# Fitting an antibody to a charged surface on dihydroneopterin aldolase

How can a protein grip a surface crowded with charges that water already solvates well? This site on 7,8-dihydroneopterin aldolase from Alphaproteobacteria mixes lysines and acidic residues with a few hydrophobic side chains. The binder is an antibody Fv. Every structure and binding outcome here comes from computation, with nothing measured experimentally.

Target sequence: MKQKIFIENFKTFASIGVYEHEKKDKQEIIINLEIILKKNKNLILDKLNNVSDYGQFRKIILNVIDFTHYNLLETLCDEIVKKIIKIDSVKKVKIKITKPKAFKDCEVSVQFSNN

Starting antibody: VH: QVQLVQSGAEVKKPGSSVKVSCKASGGSLSYHTVGWVRQAPGQGLEWVGSVYPLAETANYARKFQGRVTITADKSSNIAYMELTSLRFEDTAVYYCARSLLYRNSDGRLRLSDALAVWGQGTTVTVSS VL: QSALTQPPSASGSPGQSVTISCTGTYNDPGLFDFLSWYQQHAGKVPKLMIFELDKRPSGVPDRFSGSKSGNTASLTVSGLQAEDEADYYCSSYLRKLRRYVFGGGTKLTVL

Computed backbone of the complex, before any changes:
Amino acid sequence: MKQKIFIENFKTFASIGVYEHEKKDKQEIIINLEIILKKNKNLILDKLNNVSDYGQFRKIILNVIDFTHYNLLETLCDEIVKKIIKIDSVKKVKIKITKPKAFKDCEVSVQFSNN
Amino acid sequence: QVQLVQSGAEVKKPGSSVKVSCKASGGSLSYHTVGWVRQAPGQGLEWVGSVYPLAETANYARKFQGRVTITADKSSNIAYMELTSLRFEDTAVYYCARSLLYRNSDGRLRLSDALAVWGQGTTVTVSS
Amino acid sequence: QSALTQPPSASGSPGQSVTISCTGTYNDPGLFDFLSWYQQHAGKVPKLMIFELDKRPSGVPDRFSGSKSGNTASLTVSGLQAEDEADYYCSSYLRKLRRYVFGGGTKLTVL
């Protein structure tokens, strides 16, 4: 039995890109995160600690985004996954980061999985 | 149209504390840096500190480190600055300000750290 | 000890151009990456006039311009008008430190 957590359509601003105009101001990104948890016996007990787990992942994403400028979306994806997979309850992580304004007629996304 | 409305004037004694609120309407504080800037009578602008509400991270000017706490309540769209161990030289108008959200020439939304939207200021007077 | 130094005053007559300087105390290569200019009329709140050295927010007249030469940023007010009489502050955001620094301010008088 697999328990999954999803963070869907998380919109924020990040410093991303190789061009000079991208290195100063932040631009909009959309983050979709899927986490597969290890088997959790505490699910039966319905404790408040299980609710706060979602906030932990969101906080990690924001701290990584705020840390530095990233030239590539792949690098940002990798740094987020590295931090989240270190959490004992986490089995697998999948992240997709979208630049919705990359082109006038389409969006550009990068997806990264560990395992 | 984003507006920042601050709490009212305060008269405090030396050694006490003050907590000033800054509520945004017409727009969110979430993605923005919220700065606190003070101005003593007849003096210039002085940065006190700032908070990034989404990440709950705060940074303070060295001279206020240990005496100031800056926070934000994302659900209520309110930022707070608390200054403790008040001294006579802390008498000033305290402003909150939100970072700039603008569209570039391509129409793309951009977020700058420049402080664009300012509250009306809160006068804090420290006297015995 | 401010990292940004401004002259305490500047003046000009209507229609002239006036330049207000903002000089780094040290040669800090990042000091002007996120430099802003603020206007403050007596008894009023500050208003952002220039950000990122030379960009104008919406609603700021194009007679306000920003520039840099070496270790000095400049605000130029062309076609000087009576309402331009105010205090002007430069400010830098130091991104690596996540800190703001303000210059001491310049009182602009319109003669």

Numbering is sequential along each chain. Each design is compared with the baseline, the best design so far.

## Heavy-chain Tyr52Phe, light-chain Arg95Leu

Q: Heavy-chain Tyr52 rests against target Asp66, while light-chain Arg95 hydrogen-bonds to the backbone of target Lys23 and Lys24. What happens with less polar replacements?

A: Computed binding goes down sharply, and no reliable pose emerges. Leucine cannot make arginine's side-chain hydrogen bonds, a plausible cost, though the lost tyrosine hydroxyl may also matter.

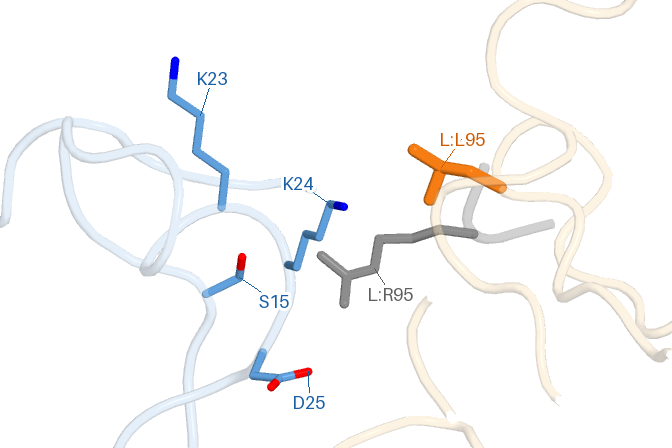
Light-chain Arg95Leu is overlaid on the baseline pose, with the old side chain gray, the new orange, and target Ser15, Lys23, Lys24 and Asp25 blue. Only one of the repeated predictions is pictured each time, with dashes for its possible hydrogen bonds; the text follows the consensus of the predictions, so the two can differ.

## Light-chain Phe34Val and Arg98Lys

Q: Light-chain Phe34 lies against target Lys24, and light-chain Arg98 makes a salt bridge and backbone hydrogen bond with target Asp66. How do smaller residues fare?

A: Predicted binding is stronger, and this becomes the baseline. Valine only grazes Lys24, while the new lysine keeps the hydrogen bond without the salt bridge. Target Asp25 gains a salt bridge with heavy-chain Arg110 and contact with light-chain Glu52, so the benefit may be indirect.

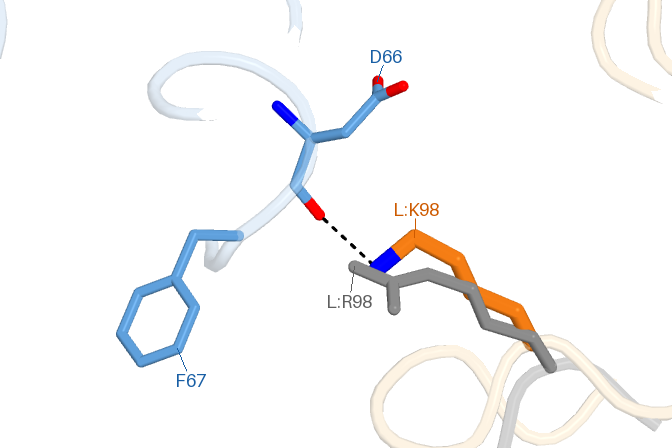
Light-chain Arg98Lys appears beside target Asp66 and Phe67.

## Heavy-chain Arg108Leu and Asp113Pro, light-chain Val34Met

Q: Heavy-chain Arg108 hydrogen-bonds to the backbone of target Lys101 and Ala102. Heavy-chain Asp113 and light-chain Val34 skim target Lys26 and Lys24, respectively. What do nonpolar replacements do?

A: The combination is predicted to be damaging. Methionine contacts Lys24 and leucine contacts Lys101, but the backbone hydrogen bonds disappear, as do the recently gained contacts with target Asp25. These losses may outweigh the added packing.

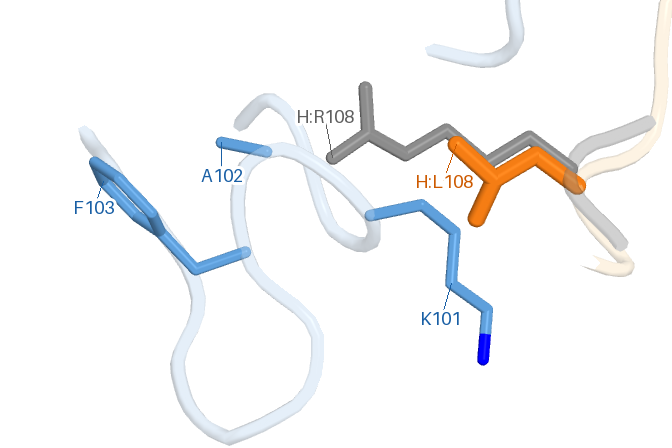
Heavy-chain Arg108Leu appears with target Lys101, Ala102 and Phe103.

## Heavy-chain Tyr52Ala and Arg110Lys, light-chain Arg95Gln

Q: Heavy-chain Tyr52 touches target Asp66, and heavy-chain Arg110 engages target His21, Asp25 and Gln27. Light-chain Arg95 hydrogen-bonds to target Ser15 and Lys23. What follows from shortening all three?

A: Predicted binding is far weaker, with no dependable pose. Lysine and glutamine may lack arginine's reach and hydrogen-bonding geometry, although removing the aromatic ring could also contribute.

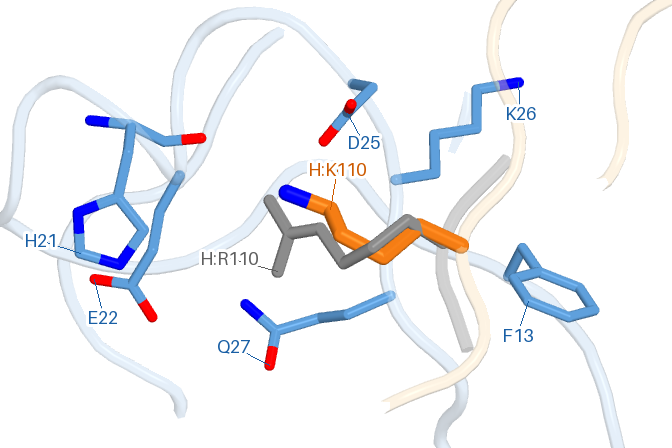
Heavy-chain Arg110Lys is overlaid on the baseline pose near target His21, Asp25 and Gln27.

## Heavy-chain Leu101Met and Arg110Gln

Q: Heavy-chain Leu101 sits against target Phe13, and heavy-chain Arg110 pairs with target Asp25. How do methionine and glutamine compare?

A: Computed binding goes down steeply, leaving the pose uncertain. Neutral glutamine cannot form the salt bridge, which may explain part of the drop.

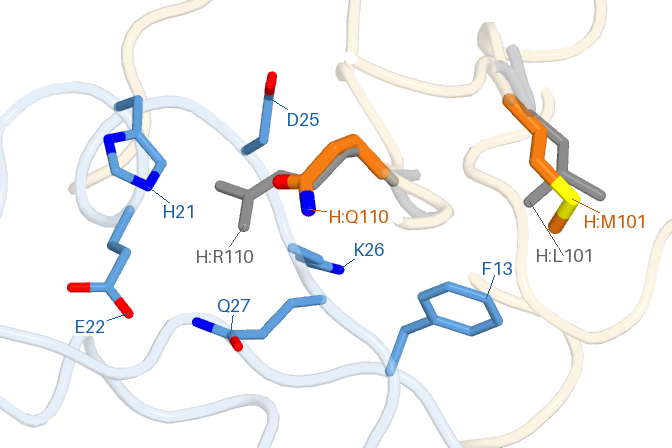
Heavy-chain Arg110Gln and Leu101Met appear with target Phe13, Asp25 and Gln27.

## Heavy-chain Leu101Phe and Tyr102Trp

Q: Heavy-chain Leu101 contacts target Phe13, while heavy-chain Tyr102 touches and hydrogen-bonds to target Asp25. What does more aromatic surface do?

A: The pair is predicted to be advantageous and joins the baseline. Both residues keep their contacts, and heavy-chain Tyr31 gains packing against target Thr12. Larger rings may fill the interface better, but neither substitution can take sole credit.

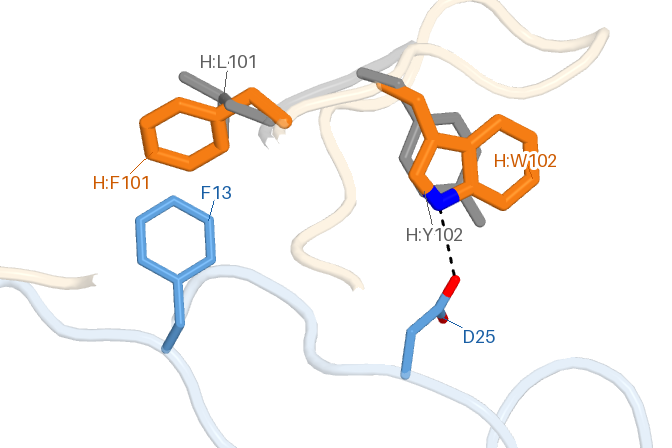
Heavy-chain Tyr102Trp and Leu101Phe appear with target Asp25 and Phe13.

## Heavy-chain Phe101Ile and Ser112Gln

Q: Heavy-chain Phe101 meets target Phe13, and heavy-chain Ser112 just brushes target Asp25. What comes of isoleucine and glutamine here?

A: Predicted binding is much weaker, and the antibody cannot be placed reliably. Isoleucine's branching near the backbone may fit poorly, or glutamine may crowd the loop.

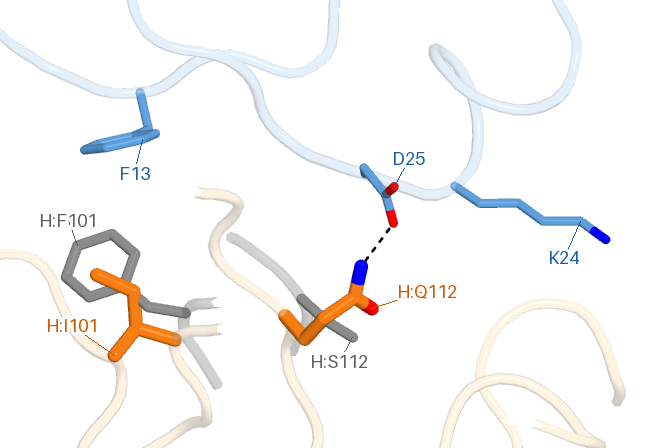
Heavy-chain Phe101Ile and Ser112Gln appear with target Phe13, Lys24 and Asp25.

## Heavy-chain Phe101Leu and Leu109Phe

Q: Heavy-chain Phe101 and Leu109 both press against target Phe13. What if they trade side chains?

A: Computed binding goes down. The restored leucine still contacts Phe13, but the new phenylalanine only grazes target Phe13, Lys26, Gln27 and Glu28. Looser packing at heavy-chain position 109 is a likely cause.

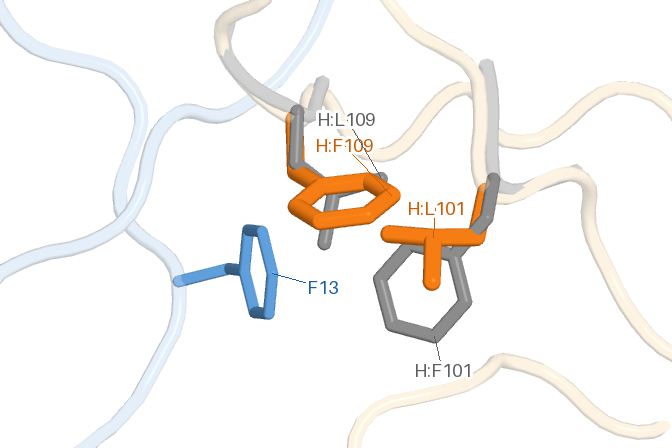
Heavy-chain Leu109Phe and Phe101Leu appear with target Phe13.

## Heavy-chain Arg108Asp, light-chain Asp33Leu and Leu53Asp

Q: Heavy-chain Arg108 hydrogen-bonds to the backbone of target Lys101. Light-chain Asp33 scarcely reaches target Lys24, and light-chain Leu53 has no consistent partner. What does redistributing charge do?

A: Computed binding goes up, and all three substitutions enter the baseline. Light-chain Asp53 forms a salt bridge with Lys24, which light-chain Val34 now contacts, while light-chain Leu33 makes no lasting contact. Heavy-chain Asp108 touches Lys101 without the hydrogen bond, and heavy-chain Asp106 gains a salt bridge with target Lys104. Better charge matching probably helps, even though heavy-chain Arg110 loses a hydrogen bond to the backbone of target Asp25.

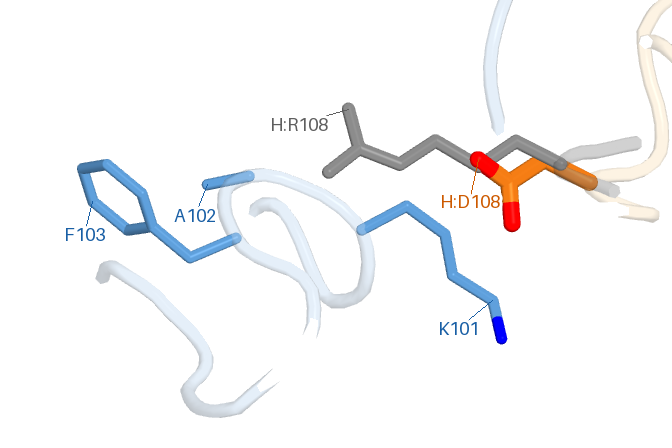
Heavy-chain Arg108Asp appears with target Lys101, Ala102 and Phe103.

## Heavy-chain Thr57Ile and Phe101Leu

Q: Heavy-chain Thr57 skims target Asn63 and Asp66, and heavy-chain Phe101 contacts target Phe13. How do aliphatic replacements fare?

A: They are predicted to be tolerated, with little change, so the baseline stays. Isoleucine settles against Asn63 and Asp66, and leucine keeps the Phe13 contact. Elsewhere, light-chain Lys98 gains a salt bridge with Asp66, while heavy-chain Trp102 loses packing against target Asp25. Gains and losses may cancel.

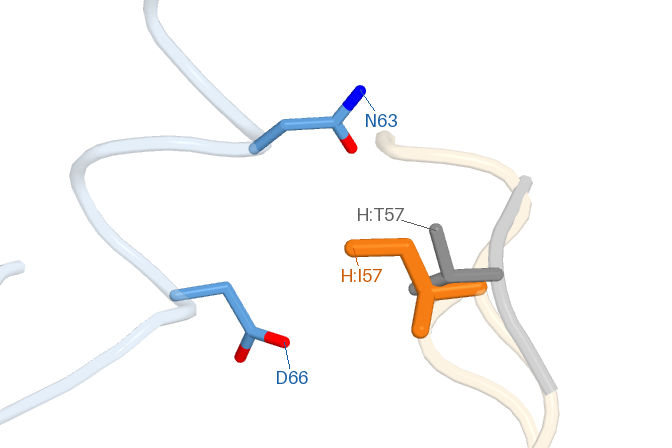
Heavy-chain Thr57Ile appears beside target Asn63 and Asp66.

## Heavy-chain Phe101Gly and Asp106Gly, light-chain Arg95Gln

Q: Heavy-chain Phe101 and Asp106 engage target Phe13 and Lys104, respectively. Light-chain Arg95 hydrogen-bonds to target Ser15, Lys23 and Lys24. What do two glycines and a glutamine do?

A: The set is predicted to be severely damaging and yields no trustworthy pose. Lost packing, lost polar contacts and a more flexible loop could all contribute.

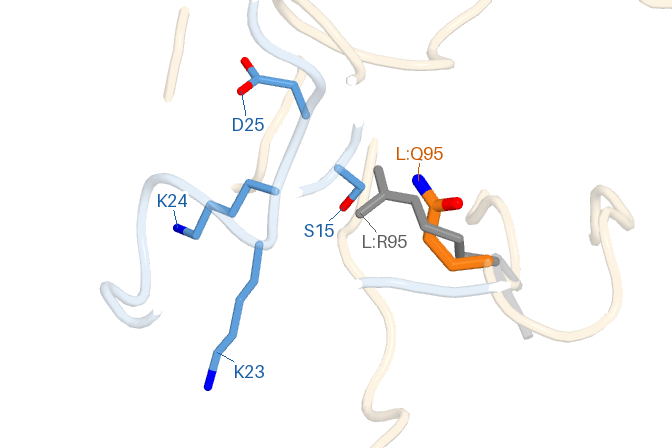
Light-chain Arg95Gln is overlaid on the baseline pose near target Ser15, Lys23 and Lys24.

## Heavy-chain Tyr31Phe and Asp113Ser

Q: Heavy-chain Tyr31 lies against target Thr12 and Phe13 and hydrogen-bonds to the backbone of target Lys11. Heavy-chain Asp113 grazes target Lys26. Do the hydroxyl and the charge matter?

A: Predicted binding is about the same, and the baseline is kept. Phenylalanine retains the packing without the hydrogen bond, serine has no stable target contact, and light-chain Arg95 loses its hydrogen bond to target Ser15. The ring seems more important than its hydroxyl.

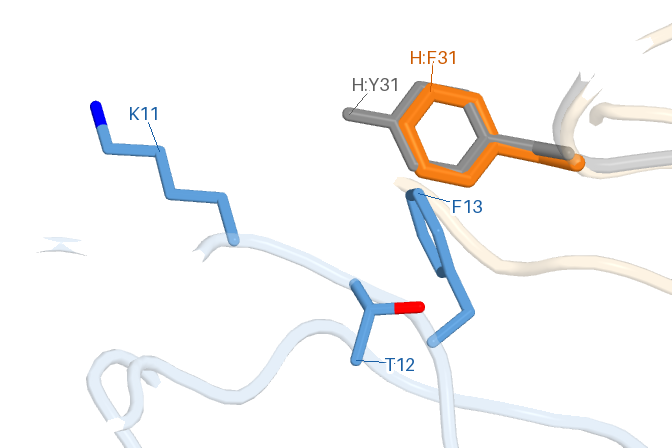
Heavy-chain Tyr31Phe appears with target Lys11, Thr12 and Phe13.

## Heavy-chain Leu54Tyr and Ser112Tyr, light-chain Lys98Ser

Q: Heavy-chain Leu54 contacts target Leu62, heavy-chain Ser112 brushes target Asp25, and light-chain Lys98 hydrogen-bonds to the backbone of target Asp66. What follows from adding two rings and shortening the lysine?

A: Computed binding goes down a long way, with no convincing pose. Either tyrosine might crowd the interface, and serine may be too short to reach Asp66.

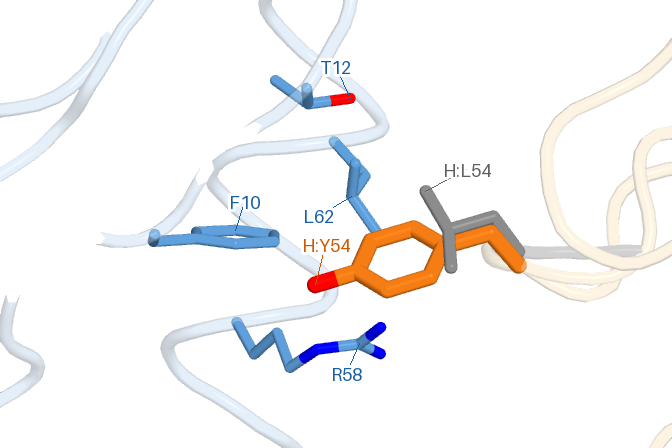
Heavy-chain Leu54Tyr is overlaid on the baseline pose near target Phe10, Thr12, Arg58 and Leu62.

## Heavy-chain Asp108Lys and Asp113Thr

Q: Heavy-chain Asp108 rests against target Lys101, and heavy-chain Asp113 lightly touches target Lys26. How does a more positive loop fare?

A: Predicted binding is far weaker. The new lysine hydrogen-bonds to target Gln27 and the Lys101 backbone, but threonine finds no regular partner, and heavy-chain Asp106 loses its salt bridge with target Lys104. Near these target lysines, charge may matter more than extra hydrogen bonds.

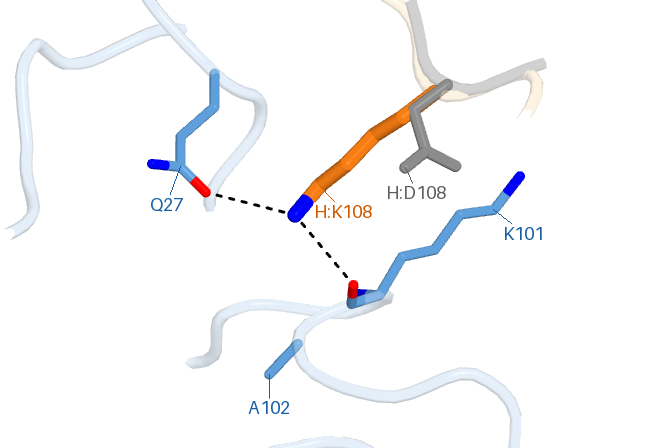
Heavy-chain Asp108Lys appears with target Gln27, Lys101 and Ala102.

## Heavy-chain Ser112Met, light-chain Val34Ile

Q: Heavy-chain Ser112 grazes target Asp25, and light-chain Val34 contacts target Lys24. What does extra hydrophobic bulk do?

A: It is predicted to be strongly damaging. Both replacements keep the same contacts, so these do not explain the drop. Crowding within the antibody is one possibility.

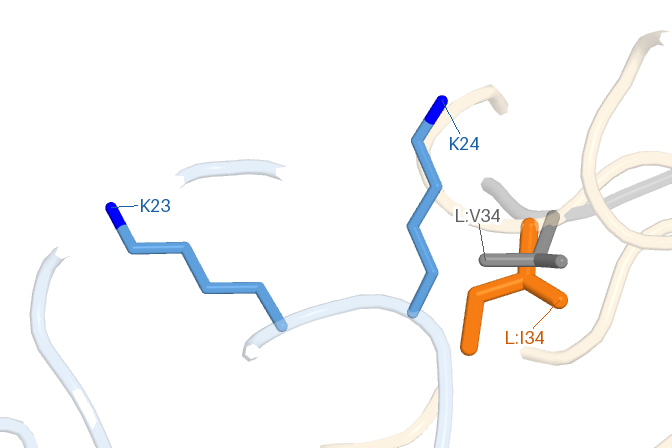
Light-chain Val34Ile appears beside target Lys23 and Lys24.

## What this target wants from a binder

The best design carries heavy-chain Leu101Phe, Tyr102Trp and Arg108Asp with light-chain Asp33Leu, Phe34Val, Leu53Asp and Arg98Lys. Its predicted binding is far stronger than the starting antibody's, and its interface is modelled with confidence.

Final antibody: VH: QVQLVQSGAEVKKPGSSVKVSCKASGGSLSYHTVGWVRQAPGQGLEWVGSVYPLAETANYARKFQGRVTITADKSSNIAYMELTSLRFEDTAVYYCARSLFWRNSDGDLRLSDALAVWGQGTTVTVSS VL: QSALTQPPSASGSPGQSVTISCTGTYNDPGLFLVLSWYQQHAGKVPKLMIFEDDKRPSGVPDRFSGSKSGNTASLTVSGLQAEDEADYYCSSYLRKLKRYVFGGGTKLTVL

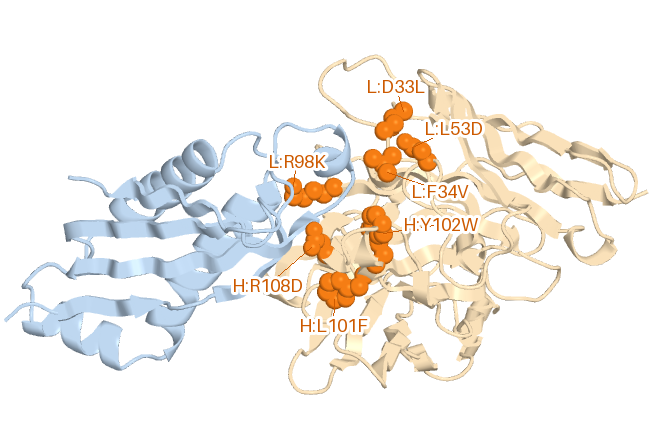
The whole complex shows the target in pale blue, the antibody in pale orange and the substituted side chains as orange spheres.

The predictions favor a hydrophobic cluster around target Phe13. On the heavy chain, that means an aromatic ring at 31, phenylalanine or leucine at 101, and leucines at 109 and 111, although 111 is never varied.

Around this cluster they favor matched charges. Light-chain Asp53 and heavy-chain Asp106 and Asp108 face target Lys24, Lys104 and Lys101, respectively, while heavy-chain Arg110 pairs with target Asp25, supported by heavy-chain Trp102. Long hydrogen-bond donors reach the target backbone, light-chain Arg95 at Lys23 and Lys24 and light-chain Lys98 at Asp66.

The predictions disfavor designs that replace light-chain Arg95 or heavy-chain Tyr52 or Arg110, enlarge light-chain Val34 or heavy-chain Leu109 or Ser112, or return positive charge to heavy-chain position 108. Because every design combines substitutions, each of these preferences remains an inference.